How can a small helical protein grip a surface that mixes charge with grease? The target, the bacterial CRISPR-associated endoribonuclease Cas2, presents arginines and an aspartate alongside valines and aromatic rings. A binder must cover the nonpolar groups while leaving the charged ones with either a partner or access to water.

Target sequence: MRLIVFFDLPVVKKRDRQEYQKFRRFLINDGYNMIQFSVYSRICNGIDGVNKHIARLNNNLPPRGSVRFLQVTEKQYSEMKFLVGSQKPQEKIIKATQLSIF

Starting 80-residue minibinder: SENLSPAEQRKAIRALKAKSRGQLLVEADHEKMSKKDIRRAQRILRREQAKVRTVAQAKNVLENLVMPIVAKVLAEAAQQ

Predicted complex (target, then binder):
């Protein structure tokens, strides 16, 4: 299973930028990798892993803006097509805790 | 939207320009850019924003130019 997180956060004021960086740091520390600008993904170990990371996401939401997520299977994610461009190197980095499903 | 009044269009352009400037600062902070490199990236962004006449052009700068501007400045700094 894979979680994909999409966000659109305010950045005009300094406090907005501080909250943006706090949320981005949370995603990185929680094992997400950036796949595109403001789009992050991580592998989750079954439905319990998905529910755990959704709960952590809900506990670390920024105060303003939008945050959305989509749960997909690894098969659905692997079938993602690039119509323009190519996969980023950081997207291929898989942490040891994320490998239990292969 | 496509049905914005002229006043709404000008307001949207100003808001999108401000967002692009803020997004550049967020990316520069994430990349730990020097003040010199930040100022260079800001100058490049200002030149691109001076060309903006429409909401669509302002969106294009935000969505497609801020990240390449940051990447360009970082790549040139790494070559020094």
């Amino acid at each position: 299973m894979r979680l994909i997180v999409f966000f659109d956060l305010p950045v005009v004021k300094k406090r907005d930028r501080q909250e943006y960086q706090k949320f981005r740091r949370f995603l990185i520390n929680d094992g997400y990798n950036m796949i595109q600008f403001s789009v992050y993904s991580r592998i989750c170990n079954g439905i319990d892993g998905v529910n755990k990371h959704i709960a952590r996401l809900n506990n670390n939401l920024p105060p303003r803006g939008s945050v959305r997520f989509l749960q997909v299977t690894e098969k659905q994610y692997s079938e993602m097509k690039f119509l323009v461009g190519s996969q980023k190197p950081q997207e291929k980095i898989i942490k040891a805790t994320q490998l239990s499903i292969f | 939207s496509e049905n914005l009044s002229p006043a709404e269009q000008r307001k949207a352009i100003r808001a999108l320009k401000a967002k692009s400037r803020g997004q550049l600062l967020v990316e520069a902070d994430h990349e730990k850019m020097s003040k010199k490199d930040i100022r260079r990236a800001q100058r490049i962004l200002r030149r691109e924003q001076a060309k903006v006449r429409t909401v669509a052009q302002a969106k294009n700068v935000l969505e497609n130019l801020v990240m390449p501007i940051v990447a360009k400045v970082l790549a040139e700094a790494a070559q020094q």

Every structure here is a computed model, and each effect on binding comes from a calculation on the interface rather than from an experiment.

The starting binder meets the target through its first helix. Its Lys19 and Glu27 form salt bridges with target Asp8 and Arg24, and its Gln23 and Asp29 hydrogen-bond to target Tyr20 and Gln21, respectively. Binder Leu25, Val26 and His30 add packing. Each mutant makes replacements in the reference, the best binder so far, and is compared with it.

## Mutant 1: Ala18Val+Lys19Pro

Might Ala18Val+Lys19Pro make this a weaker binder of the target?

Result: Yes, it is predicted to be far weaker. In the reference, binder Ala18 grazes target Val12 and Lys19 pairs with target Asp8. The mutant cannot be placed reliably on the target. Proline removes the positive charge and lacks the backbone NH that a helix needs, so it is the likelier culprit, although the valine is not tested alone.

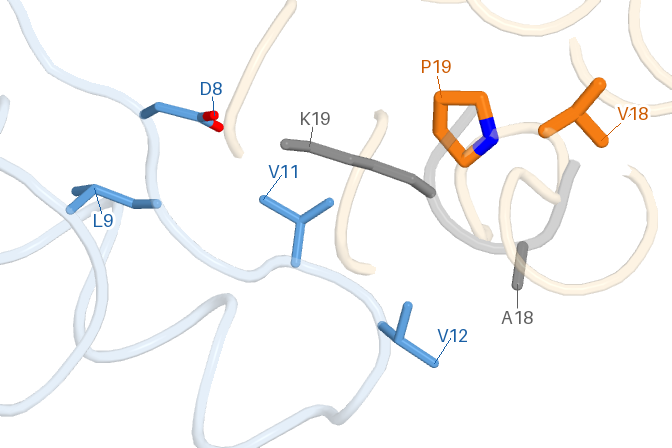
Ala18Val+Lys19Pro is overlaid on the reference pose near target Asp8, Leu9, Val11 and Val12, with old side chains gray, new ones orange and target residues blue. Only one of the repeated predictions is pictured each time, with dashes for its possible hydrogen bonds; some don't hold up in repeat predictions, and the text doesn't count them.

## Mutant 2: Ala18Val+Gly22Glu

Rank Ala18Val+Gly22Glu against the reference: which binds more strongly?

Result: The reference, by a wide predicted margin. Binder Gly22, a helical turn beyond Ala18, only brushes target Val11 and Arg17, and the mutant has no dependable binding arrangement. Glutamate may crowd this spot or press a charge against nonpolar surface. Valine, a poorer helix former than alanine, could also contribute.

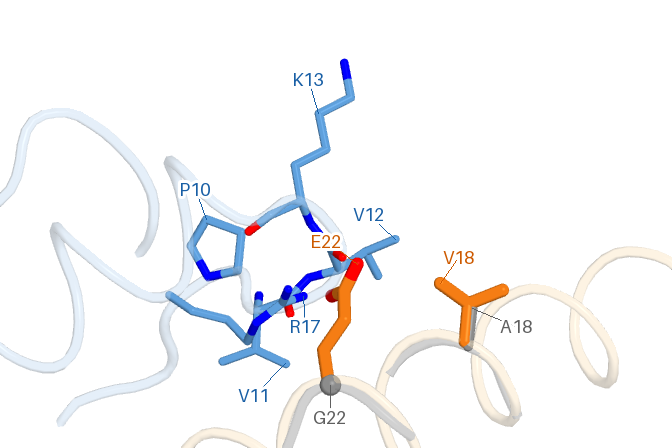
Ala18Val+Gly22Glu is overlaid on the reference pose beside target Val11, Val12, Lys13 and Arg17.

## Mutant 3: Gln23Met+Glu27Asp

Does Gln23Met+Glu27Asp undermine what the reference already does well?

Result: No, its predicted binding keeps pace, and the reference stays. Met23 gives up the hydrogen bond to target Tyr20 but packs against target Val11, Tyr20 and Phe37, while Asp27 keeps the salt bridge to target Arg24. The binder shifts: its Lys19 gains a hydrogen bond to the backbone of target Leu9, its Leu62 and Glu63 reach target Phe37, and its His30 leaves target Arg24. Gains and losses appear to cancel.

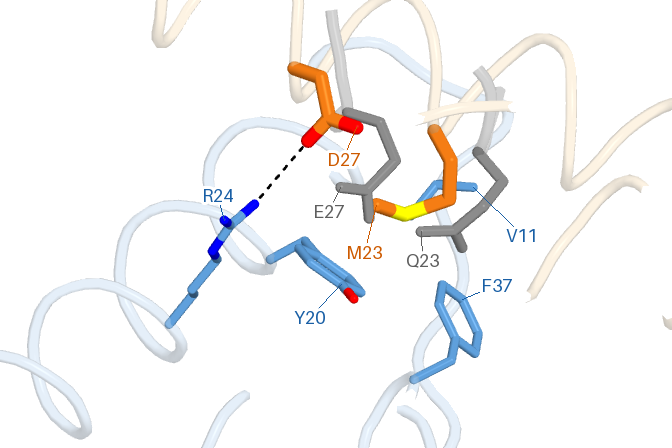
Gln23Met+Glu27Asp is shown with target Val11, Tyr20, Arg24 and Phe37.

## Mutant 4: His30Trp

Does His30Trp improve binding to the target?

Result: Yes, predicted binding improves. Histidine at this first-helix position rests on target Arg24 alone, whereas tryptophan spans Gln21, Arg24, Arg25 and Ile28 along a target helix. The larger ring probably helps by covering both the isoleucine and the hydrocarbon stems of the polar side chains. His30Trp is carried forward in the new reference.

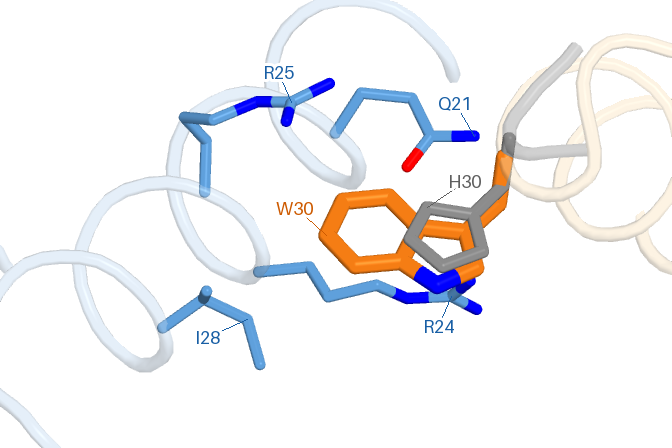
His30Trp is shown with target Gln21, Arg24, Arg25 and Ile28.

## Mutant 5: Ala18Trp+Glu27Trp

Would Ala18Trp+Glu27Trp make the binder weaker?

Result: Yes, much weaker in the prediction. Trp18 lies against target Val12, as alanine does in the current reference. Trp27 trades the salt bridge with target Arg24 for packing against target Met34, Phe37 and Ile94. The binder moves, its Gln23 losing the hydrogen bond to target Tyr20 and its Trp30 losing target Gln21. The added nonpolar contact apparently cannot repay these losses, though neither replacement can be blamed alone.

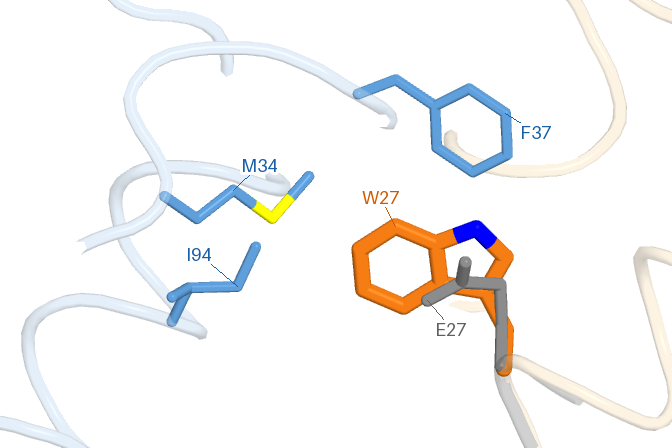
Glu27Trp is shown near target Met34, Phe37 and Ile94, with the reference binder overlaid on the mutant's pose.

## Mutant 6: Val26Gly

Which binds the target more strongly, Val26Gly or the reference?

Result: The reference is predicted to bind far more strongly. Binder Val26 nestles among target Val11, Arg17 and Tyr20 and makes a backbone hydrogen bond to target Gln21. With glycine, no convincing complex emerges. Removing the side chain probably leaves a hole in the interface and also loosens the first helix.

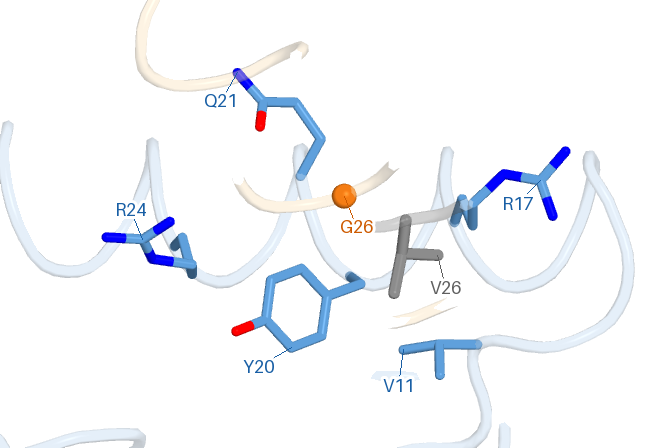
Val26Gly is shown with target Val11, Arg17, Tyr20, Gln21 and Arg24.

## Mutant 7: Asp29Val

Does Asp29Val undermine the reference's hold on the target?

Result: No, it keeps pace in predicted binding, without displacing the reference. Asp29, on the binder's first helix, hydrogen-bonds to target Gln21. Valine only skims that residue, and binder Trp30 loses its contact with it too. The hydrogen bond seems to be worth little, perhaps because water can satisfy the glutamine equally well.

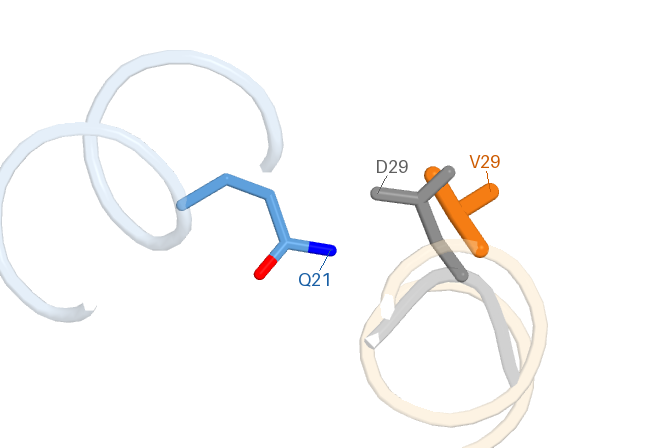
Asp29Val is shown beside target Gln21.

## Mutant 8: Val26Ile

Does Val26Ile improve binding?

Result: No, the computed effect is roughly neutral, so valine stays. Isoleucine preserves valine's contacts and adds packing against target Gln21, which binder Trp30 gives up. Binder Lys19 gains target Val11, Leu62 gains target Phe37, and Met67 moves from target Phe37 to Met34. The site seems to accept one more carbon on a branched side chain without rewarding it.

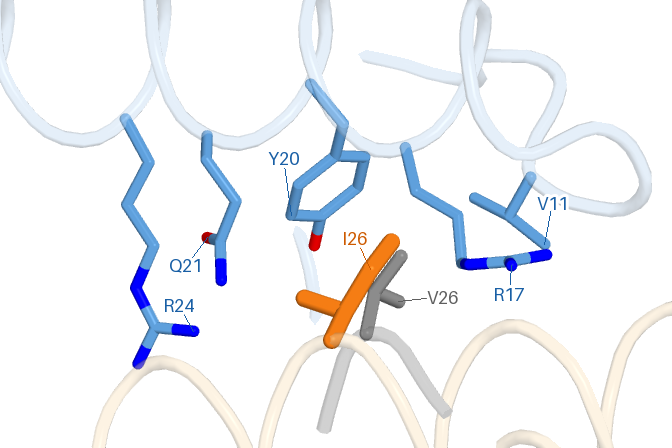
Val26Ile is shown among target Val11, Arg17, Tyr20, Gln21 and Arg24.

## Mutant 9: Asp29Met

Might Asp29Met weaken the binder?

Result: It is predicted to be no weaker, just equivalent, and is not kept. Methionine lies against target Gln21 in place of the hydrogen bond, and the binder repositions. Together with Asp29Val, this suggests that position 29 tolerates quite different chemistries.

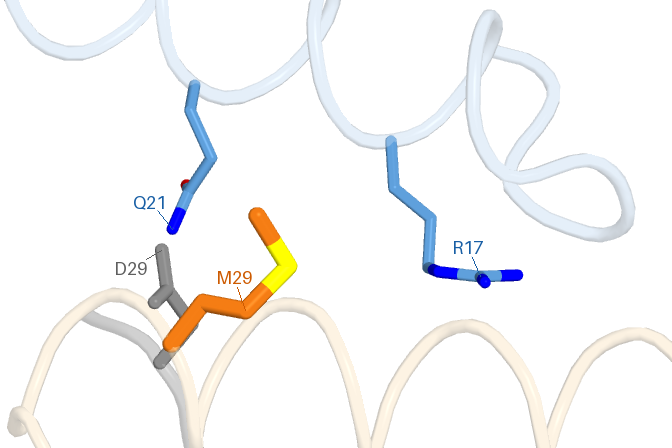
Asp29Met is shown with target Arg17 and Gln21.

## Mutant 10: Ala18Leu+Gly22Ser

Rank Ala18Leu+Gly22Ser against the reference: which is the stronger binder?

Result: The mutant is predicted to be stronger. Leu18 keeps alanine's contact with target Val12, and Ser22 settles against target Val11, which glycine scarcely reaches. As the binder adjusts, its Lys19, Gln23 and Leu62 gain packing against target Val11, Tyr20 and Phe37, respectively. Leucine may cover the target's valine-bearing loop better, and serine may fill a small gap while making the helix less flexible, but their contributions cannot be separated. Both join Trp30 in the new reference.

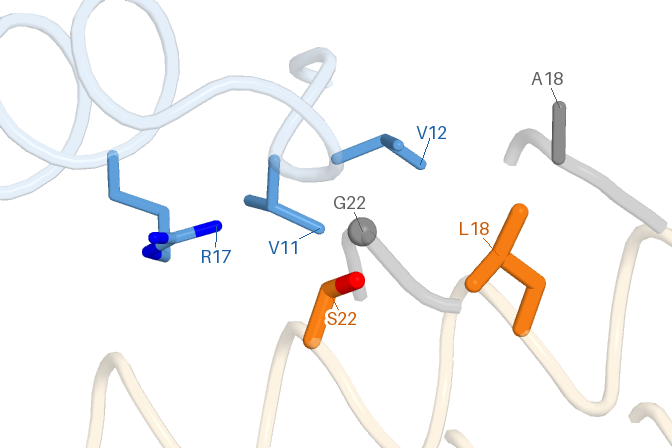
Ala18Leu+Gly22Ser is shown with target Val11, Val12 and Arg17.

## Mutant 11: Gln23Glu+Gln79Trp

Does Gln23Glu+Gln79Trp undermine what the reference does well?

Result: Yes, it severely undermines predicted binding. Binder Gln23 hydrogen-bonds to target Tyr20 and lies against that ring and target Phe37, whereas Gln79, in the binder's third helix, hardly meets target Thr97. The mutant's placement is too uncertain to interpret. A plausible cause is the cost of stripping water from a carboxylate beside aromatic rings, but the tryptophan may share responsibility.

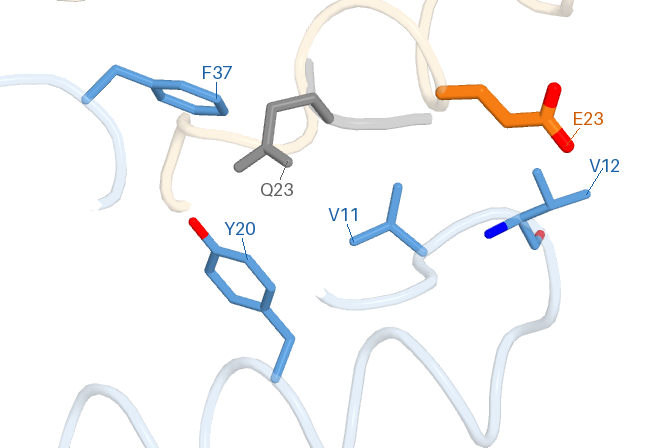
Gln23Glu is overlaid on the reference pose near target Val11, Val12, Tyr20 and Phe37.

## Mutant 12: Lys72Arg

Does Lys72Arg strengthen binding to the target?

Result: No, it is roughly neutral in the model, and lysine stays. Lys72, in the binder's third helix, just grazes target Ala96. Arginine finds no consistent partner, although the binder shifts. Exchanging one positive residue for another at the fringe presumably changes little.

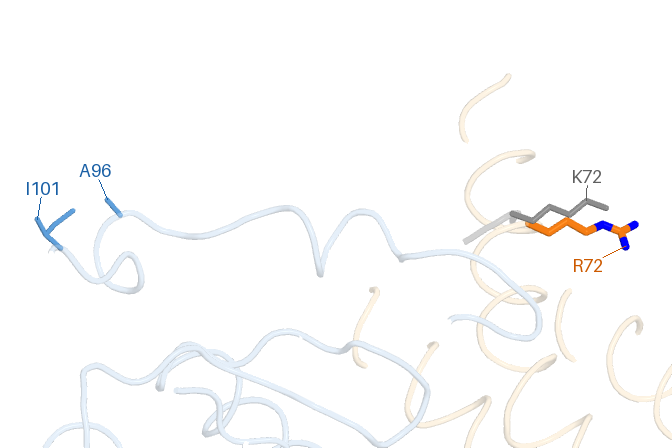
Lys72Arg is shown with target Ala96 and Ile101.

## Mutant 13: Glu27Trp+Asn64Phe

Could Glu27Trp+Asn64Phe make this a weaker binder?

Result: Yes, it is expected to be far weaker. Tryptophan cannot form Glu27's salt bridge with target Arg24, while Asn64, in the binder's third helix, has only a glancing contact with target Lys88 to lose. The mutant yields no trustworthy bound structure. Both mutants containing Glu27Trp fare badly, which points to the lost acid or the added bulk, though each carries a second replacement.

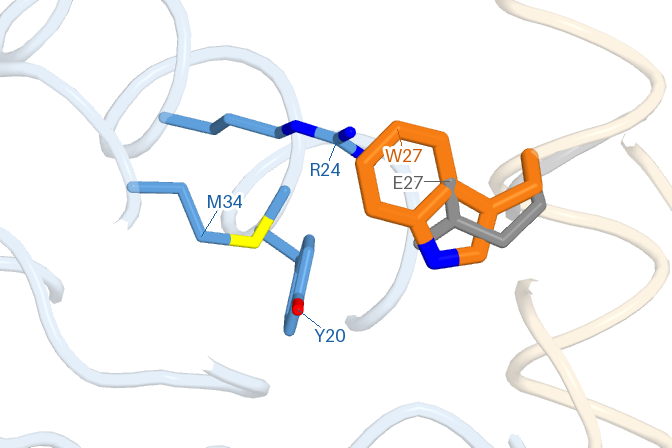
Glu27Trp is overlaid on the reference pose near target Tyr20, Arg24 and Met34.

## Mutant 14: Glu63Arg

Does Glu63Arg undercut the reference's binding?

Result: No, it is predicted to keep pace, and the reference is unchanged. Glutamate and arginine at this third-helix position both lean on target Phe37, though the binder's placement changes. Since reversing the charge matters so little, the contact probably uses the hydrocarbon stem that both side chains have.

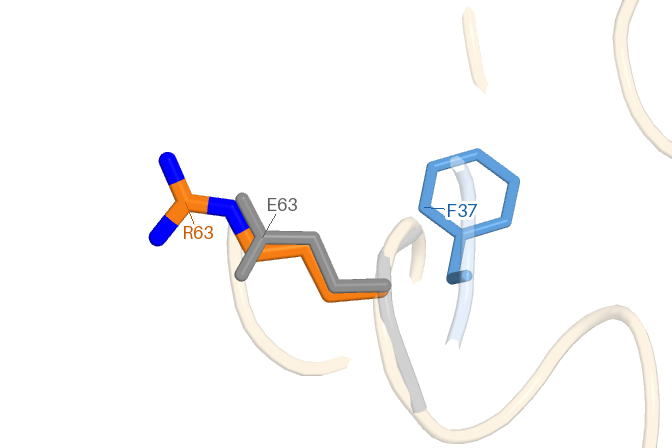
Glu63Arg is shown beside target Phe37.

## Mutant 15: Trp30Gly

Does Trp30Gly improve binding to the target?

Result: No, it makes predicted binding far worse. The ring that covers target Gln21, Arg24, Arg25 and Ile28 is gone, and the binder finds no well-defined seat. The order of tryptophan over histidine, with glycine far behind tryptophan, suggests that broad coverage matters here. Glycine may destabilize the helix as well.

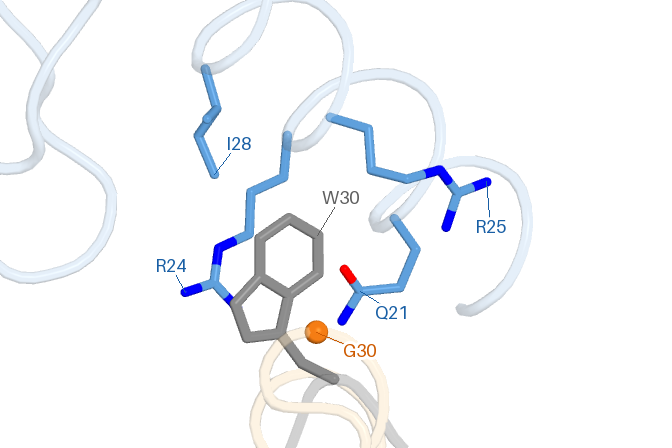
Trp30Gly is shown with target Gln21, Arg24, Arg25 and Ile28.

## Mutant 16: Ser22Arg

Might Ser22Arg leave the binder weaker?

Result: Yes, far weaker by the calculation. Binder Ser22 fits against target Val11, but with arginine the complex cannot be modelled with any certainty. A long, charged side chain probably has too little room beside this loop. That reading also fits the earlier mutant containing Gly22Glu, whose charge is opposite.

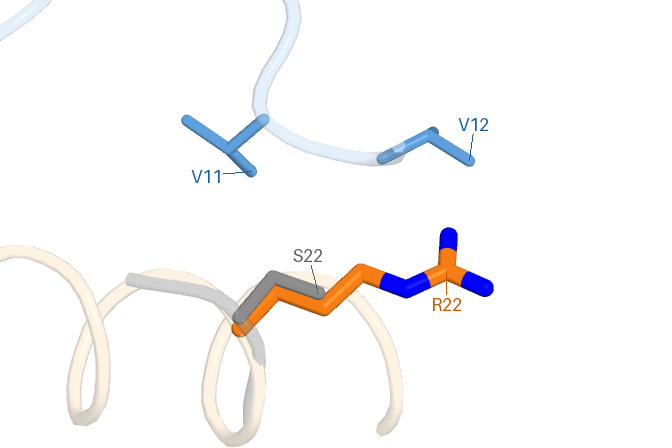
Ser22Arg is shown with target Val11 and Val12.

## What the target wants

The best design overall is Ala18Leu+Gly22Ser+His30Trp. It is predicted to bind far better than the starting binder, and its interface is modelled with confidence.

Final sequence: SENLSPAEQRKAIRALKLKSRSQLLVEADWEKMSKKDIRRAQRILRREQAKVRTVAQAKNVLENLVMPIVAKVLAEAAQQ

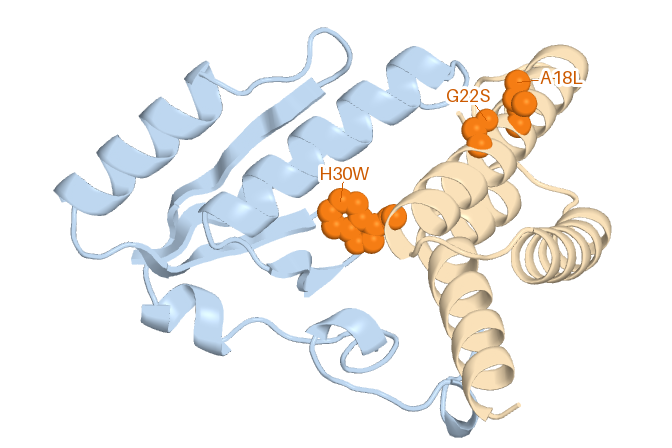
The whole final complex is shown with the target pale blue, the binder pale orange and the side chains of Ala18Leu+Gly22Ser+His30Trp as orange spheres.

The predictions favor an interface carried by the binder's first helix. The clearest needs are a broad aromatic ring at position 30, lying across the target helix, and a branched nonpolar residue, valine or isoleucine, at 26. Facing target Val11 and Val12, leucine at 18 and a small serine at 22 are favored as a pair.

Evidence from double replacements is less direct, but favors keeping binder Lys19 opposite target Asp8, an acid at 27 opposite target Arg24, and an uncharged residue such as glutamine or methionine at 23, beside target Tyr20 and Phe37. The binder's third helix adds packing, with Leu62, Glu63 and Met67 around target Phe37 and Leu65 against target Ile101 and Phe102. Binder positions 29, 63 and 72 tolerate the replacements tried without gaining from them.

The predictions argue against glycine at 26 or 30 and long, charged side chains at 22. With less certainty, they also argue against proline at 19, a negative charge at 23 and tryptophan in place of the acid at 27.